User: The target is a response regulator receiver domain-containing protein from Roseobacteraceae: MSATPLDEVILIDDSALDNRLHKRAIERTGLAKSVRTFSMADDAIAYFRKPGAIPTDLVLLDVNMPRMDGFELLEAATEEFGAAFDPTVVIMLTTSMDRRDQDRAAEFDVVKDYFEKPLTPEKFESLVAALRA
The starting design is an 80-residue minibinder: SIRAFLSFLLQNPEYVTDDLVVFLYQYYRRLAKYNEETGGKDKAARELAAEVKDVTFFLLPFLDYADNDEAFRALFRRRQ

A model of the two together, with the target as the first chain:
């Protein structure tokens, strides 16, 4: 029996290439009913303000973004939305497995894991399976 | 050369596969890391990284058509 698809996956990454590559990888699995991308942290936060937008099933969040990095976005979301954001599952995506970034990610309860780019269909399938266990 | 290979793919997009796109993405990531480590001082590497990134992004939509679509593949074969 296939795992039940997630209702919504949100990709937040300033790289159009990364967003498109990862969206394609996720769509190939059939395990997400909706994949939404944001290239700017402000646009993602504006989306979270909409009634019913959070908690969302999964956020895949780039670590290294200009102006507001992924950790700064998490700080802002936690401060603004508080308990409403807490059920959201966040996975950090990074171009390298830096110990400093891993230690910083561990400070956020909503961050459940930390993956190296690129996100593959196989990795996403494993992630959904783990979330459904 | 990598540039000759990129040019070949742009002229023959029916050869583009998911594995090839991932390869090009990883090639771009290695160049981007090199450029970061060298402070961006190697202009040729910066320009190549940008080119690989742009071509990879351009080729992604062709994956939706590239597998078993004979009409799509026939259209691009005539450009040889």
């Amino acid at each position: 029996m296939s795992a039940t698809p997630l209702d919504e996956v949100i990709l937040i990454d300033d790289s159009a290439l990364d967003n498109r590559l990862h969206k394609r990888a996720i769509e190939r699995t059939g395990l997400a009913k909706s994949v939404r991308t944001f290239s700017m942290a402000d646009d993602a936060i504006a989306y979270f303000r909409k009634p019913g937008a959070i908690p969302t099933d999964l956020v895949l969040l780039d670590v290294n973004m200009p102006r507001m990095d992924g950790f700064e976005l998490l700080e802002a979301a936690t401060e603004e939305f508080g308990a409403a954001f807490d059920p959201t599952v966040v996975i950090m995506l990074t171009t390298s497995m830096d110990r400093r970034d891993q230690d910083r990610a561990a400070e956020f309860d909503v961050v459940k894991d930390y993956f190296e780019k690129p996100l593959t269909p196989e990795k996403f399938e494993s992630l959904v399976a783990a979330l459904r266990a | 050369s990598i540039r000759a290979f990129l040019s070949f793919l742009l002229q023959n997009p029916e050869y583009v596969t998911d594995d090839l796109v991932v390869f090009l993405y990883q090639y771009y990531r290695r160049l981007a890391k090199y450029n970061e480590e060298t402070g961006g001082k190697d202009k040729a590497a910066r320009e190549l990284a940008a080119e690989v990134k742009d071509v990879t992004f351009f080729l992604l939509p062709f994956l939706d058509y590239a597998d078993n679509d004979e009409a799509f593949r026939a259209l691009f074969r005539r450009r040889q």
Where do the two meet?

Model: All structures and binding effects here come from computation, not measurement. The target offers a helical surface with hydrophobic Ala16, Leu17 and Leu21, acidic Asp18, and basic Arg20, Arg24 and Arg28, plus loop residues Thr95, Lys117 and Pro118. The binder meets it with Asp18, Tyr25 and Arg29 from its second helix, and a stretch from Lys53 to Asp64 on its third. Each substitution is made on the working design, the best so far, and compared with it.

User: Does T56R improve complementarity at the interface?

Model: No, predicted binding worsens sharply. The binder's Thr56, in the third helix, rests against the target's Leu17, whereas with arginine no reliable bound arrangement emerges. A long, charged side chain probably fits poorly against this leucine. Threonine stays.

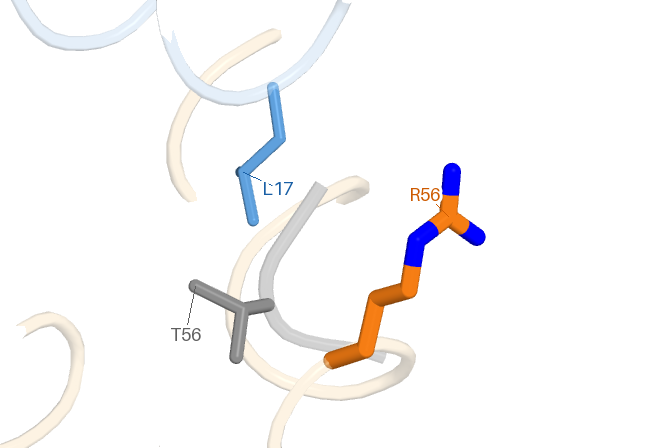
T56R beside target Leu17, with the old side chain in gray, the new one in orange and target residues in blue. Throughout, dashed lines are the polar contacts of just the one model drawn; only those that persist from model to model count as bonds in the text.

User: Will the target be bound less tightly after D64E?

Model: No, it is predicted to be bound more tightly. In the binder's third helix, Asp64 forms a salt bridge with the target's Arg24, while Glu64 pairs with Arg20 instead. Glutamate carries the same charge one carbon farther out, which may allow a better-placed ion pair. This variant becomes the working design.

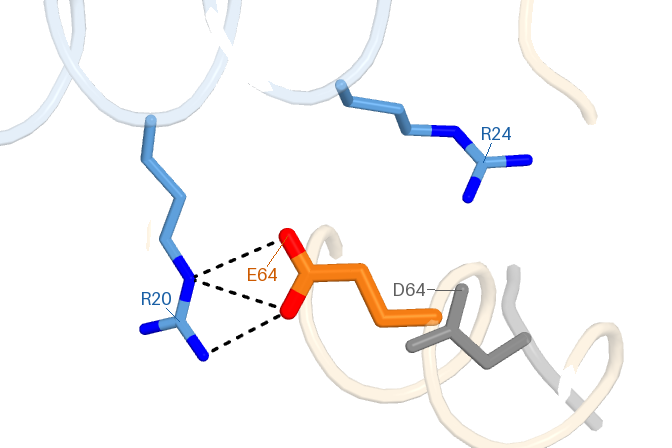
D64E with target Arg20 and Arg24.

User: With Glu64 in place, what consequence does T56R have for binding?

Model: Predicted binding becomes much weaker. The binder again gives up threonine's contact with the target's Leu17, and the complex cannot be modelled with confidence. The new salt bridge apparently does not offset arginine here, so Thr56 is kept.

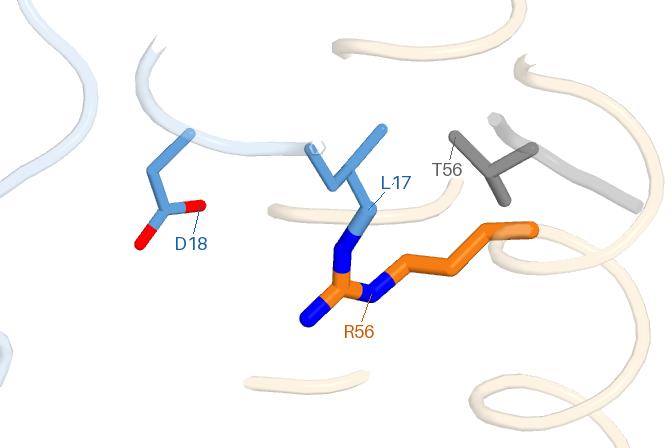
T56R near target Leu17 and Asp18.

User: How would you sum up the binding consequence of E47R?

Model: Essentially none is predicted. Position 47, in the binder's third helix, makes no lasting contact with the target as glutamate or arginine, which likely explains why even a charge reversal matters so little. The working design is unchanged.

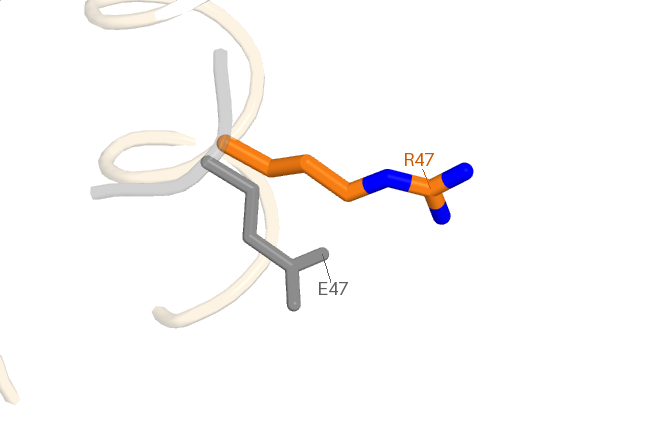
E47R, with no target residue near enough to draw.

User: Does D18E in the binder give a better fit to the target?

Model: No, computed binding is far worse. The binder's Asp18, in the second helix, forms salt bridges with the target's Arg24 and Arg28 and also lies against Arg28. Glutamate keeps the salt bridges but loses that packing. The extra carbon may spoil a close fit, though the contacts explain so large a drop only in part. Aspartate is retained.

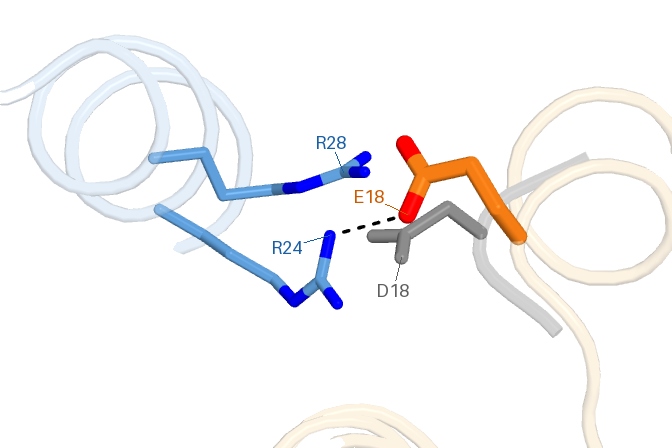
D18E with target Arg24 and Arg28.

User: Will T56Y loosen the binder's hold on the target?

Model: Yes, the predicted hold is much looser. Where the binder's threonine touches the target's Leu17, tyrosine leaves no dependable model of the complex. Since tyrosine is uncharged, bulk is the likelier problem it shares with arginine. Thr56 remains.

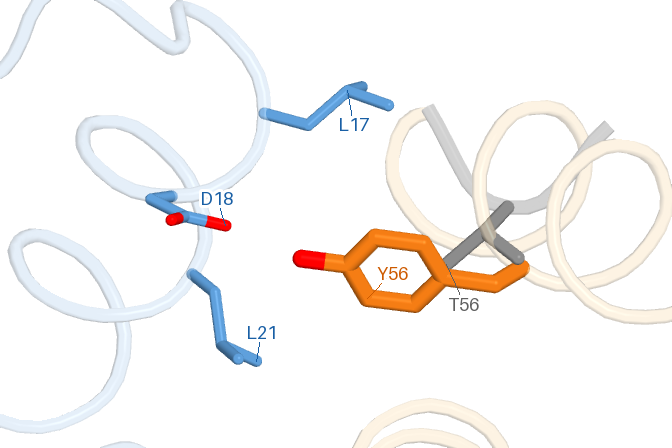
T56Y near target Leu17, Asp18 and Leu21.

User: What does A44K do to binding?

Model: Predicted binding is about the same. Neither alanine nor lysine at this third-helix position of the binder engages the target consistently, so the added charge seems to have no partner. The substitution is not carried forward.

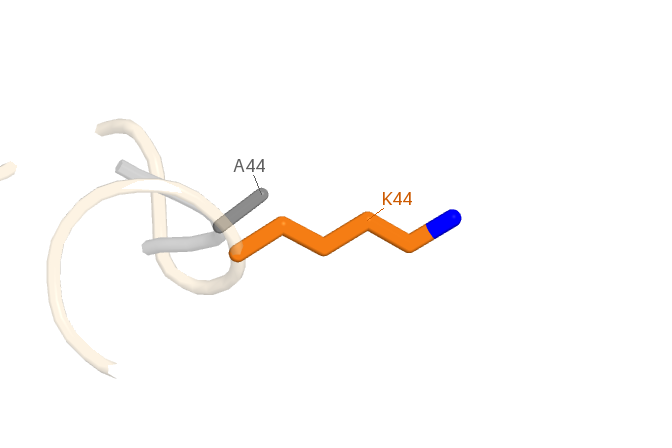
A44K, with no target residue within drawing range.

User: In brief, what is the effect of V21A?

Model: Next to none is expected. The binder's Val21, in the second helix, only grazes the target's Leu21, and the smaller alanine makes no stable contact. So marginal a touch probably contributes little. The working design keeps valine.

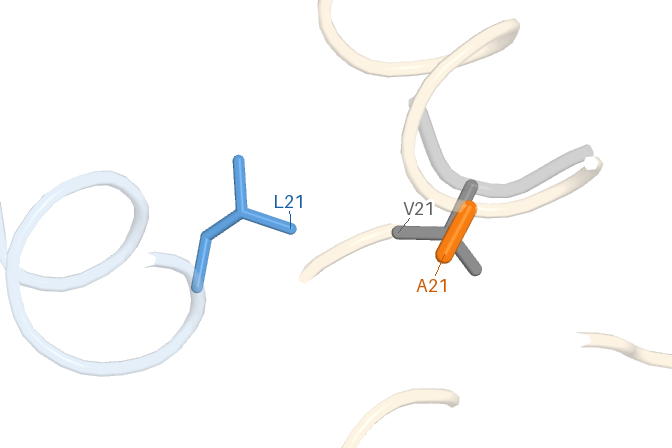
V21A beside target Leu21.

User: Does R29K improve complementarity with the target?

Model: No, predicted binding worsens. In the working design, Arg29 of the binder's second helix leans on the target's Thr95. Lysine does too and adds a salt bridge to the target's Asp18, but it brings its positive charge close to the target's Lys117. Repulsion may outweigh the gain, although arginine has those same charged neighbors in the starting design, so this explanation is tentative. Arg29 stays.

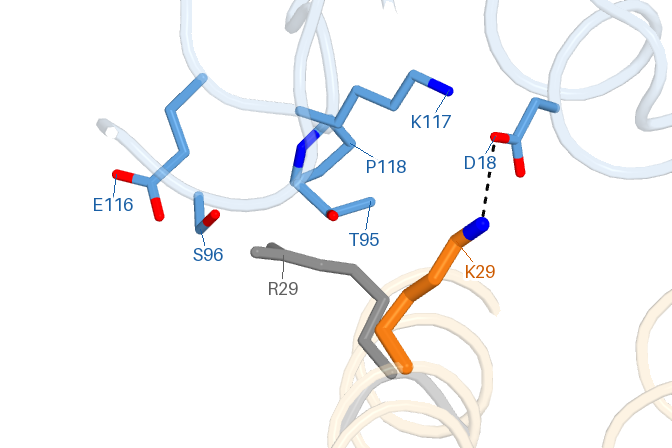
R29K with target Asp18, Thr95, Lys117 and neighboring loop residues.

User: Will the target be held less tightly after P61K?

Model: No, more tightly, according to the prediction. Proline and lysine at this position both lie against the target's Arg20. The new contacts arise elsewhere: the binder's Tyr28 meets the target's Leu17, and its Glu64 now packs against Arg20 as well. Proline lacks a backbone amide hydrogen and tends to distort helices, so replacing it may let the third helix settle better. Lysine's charge is an unlikely reason, given the arginine beside it. This variant is the new working design.

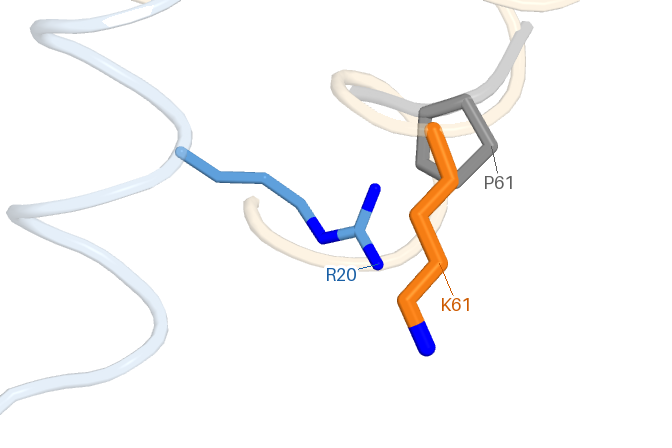
P61K beside target Arg20.

User: What consequence does A50V have for binding?

Model: Hardly any is predicted. Ala50, in the binder's third helix, has no persistent contact with the target, and neither does valine, so the extra hydrophobic surface apparently goes unused. Alanine is kept.

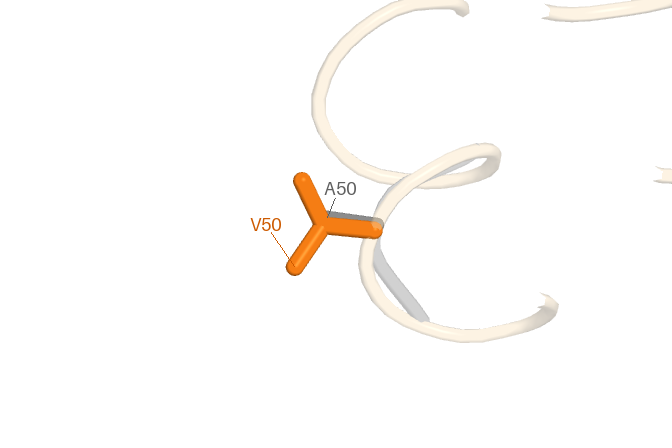
A50V, with no target residue close enough to show.

User: And the binding consequence of K43P?

Model: No real predicted change. The binder's position 43 stays clear of the target with either residue. It lies near the start of the third helix, where proline is generally easier to accommodate than in the middle. The working design keeps Lys43.

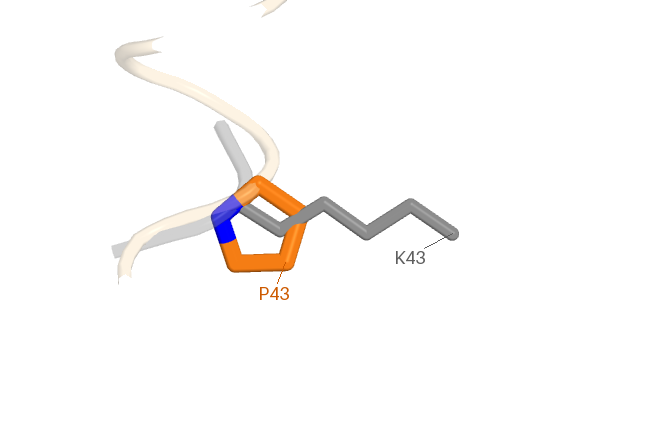
K43P, with no target residue in range to draw.

User: With Lys61 now present, does T56R improve the fit?

Model: No, modelled binding is far worse. This time there is a complex to inspect, in which the binder's Arg56 merely brushes the target's Leu17 that threonine sits against. The binder's Leu59 and Leu60 pick up Leu17, and its Tyr25 reaches the target's Lys117, but its Phe57 loses the target's Ala16, Leu17 and Arg20. This suggests that the bulky side chain shifts the binder and displaces a useful aromatic contact. Thr56 is retained.

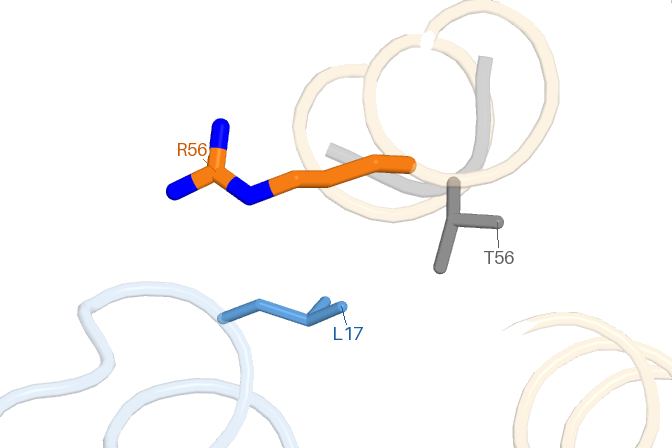
T56R near target Leu17, with the old binder laid onto the new pose.

User: Will binding be less tight after L60A?

Model: Yes, it is predicted to be far less tight. Leu60, in the binder's third helix, nestles against the target's Arg20 and Leu21, while alanine reaches only Arg20. The binder also loses the packing of Tyr28 on the target's Leu17 and of Glu64 on Arg20. Leucine probably fills a hydrophobic space and steadies the surrounding interface. It stays in the working design.

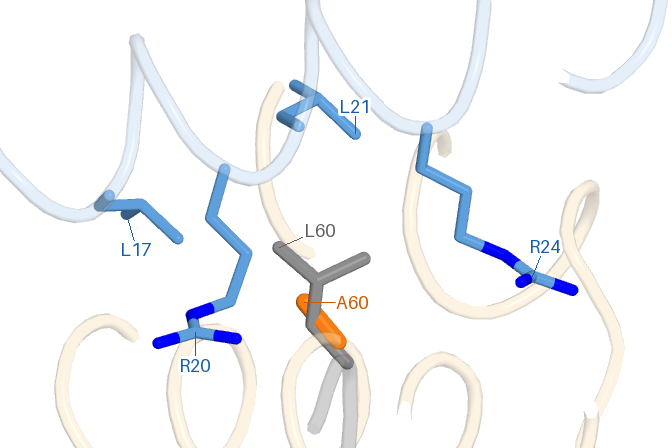
L60A with target Leu17, Arg20, Leu21 and Arg24.

User: How does N35I affect binding to the target?

Model: Computed binding is essentially unchanged. Neither polar asparagine nor hydrophobic isoleucine holds a contact with the target from this spot in the binder's second helix, which presumably explains the indifference. The substitution is not adopted.

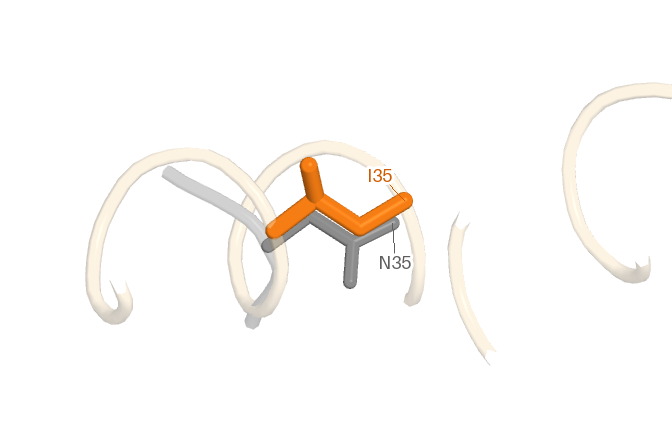
N35I, with no target residue near enough to appear.

User: In a word or two, what follows from D18Y in the binder?

Model: Predicted decline. Tyrosine gives up aspartate's salt bridges with the target's Arg24 and Arg28, and instead lies against those arginines, Ala25 and Pro121. The binder's Gln26 gains the target's Pro118, but its Leu63 loses Arg24 and its Glu64 no longer packs against Arg20. The added surface seems not to repay these losses. Since glutamate keeps the charge and also does worse, aspartate's short length probably matters too. The binder keeps Asp18.

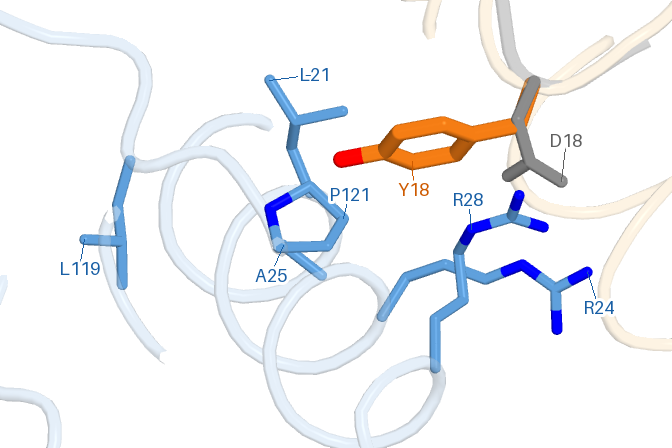
D18Y with nearby target residues, including Arg24, Ala25, Arg28 and Pro121.

User: Which design comes out best overall?

Model: The one carrying D64E and P61K: SIRAFLSFLLQNPEYVTDDLVVFLYQYYRRLAKYNEETGGKDKAARELAAEVKDVTFFLLKFLEYADNDEAFRALFRRRQ

It is predicted to bind far better than the starting design, and its interface is modelled with confidence. With the binder's Glu64 paired to the target's Arg20, the binder's Asp67 forms a salt bridge with Arg24, the former partner of position 64.

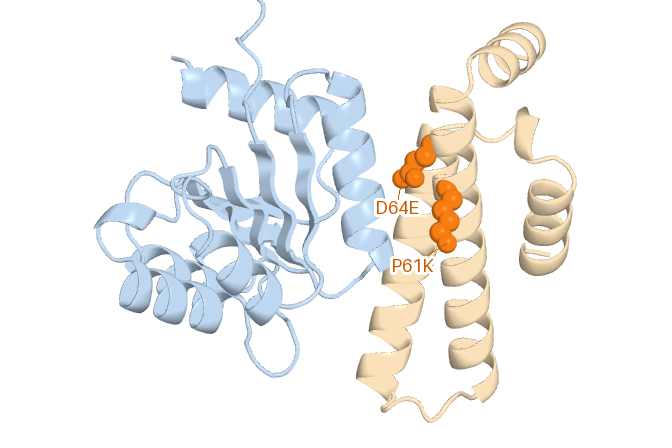
The whole final complex, with the target in pale blue, the binder in pale orange and the side chains that differ from the start as orange spheres.

User: What does this target want from a binder?

Model: The predictions favor close packing around the target's Leu17 and Leu21, with acidic side chains facing its arginines. On the binder, that means compact threonine at 56 and a hydrophobic residue with leucine's reach at 60. The binder's Tyr25, Tyr28, Lys53 and Phe57 also cover Leu17, its Tyr25 hydrogen-bonds to the target's Asp18, and its Leu63 lies against Arg24, though none of these is tested by substitution.

For the acids, length appears to matter along with charge: the binder does best with short aspartate at 18, facing the target's Arg24 and Arg28, and longer glutamate at 64, reaching Arg20. The predictions also prefer lysine to proline at binder position 61, and arginine to lysine at 29.

They argue against bulky residues at 56, trimming Leu60 to alanine, and replacing the binder's Asp18 with glutamate or tyrosine. The substitutions tried at binder positions 21, 35, 43, 44, 47 and 50, which touch the target little or not at all, leave predicted binding about where it is.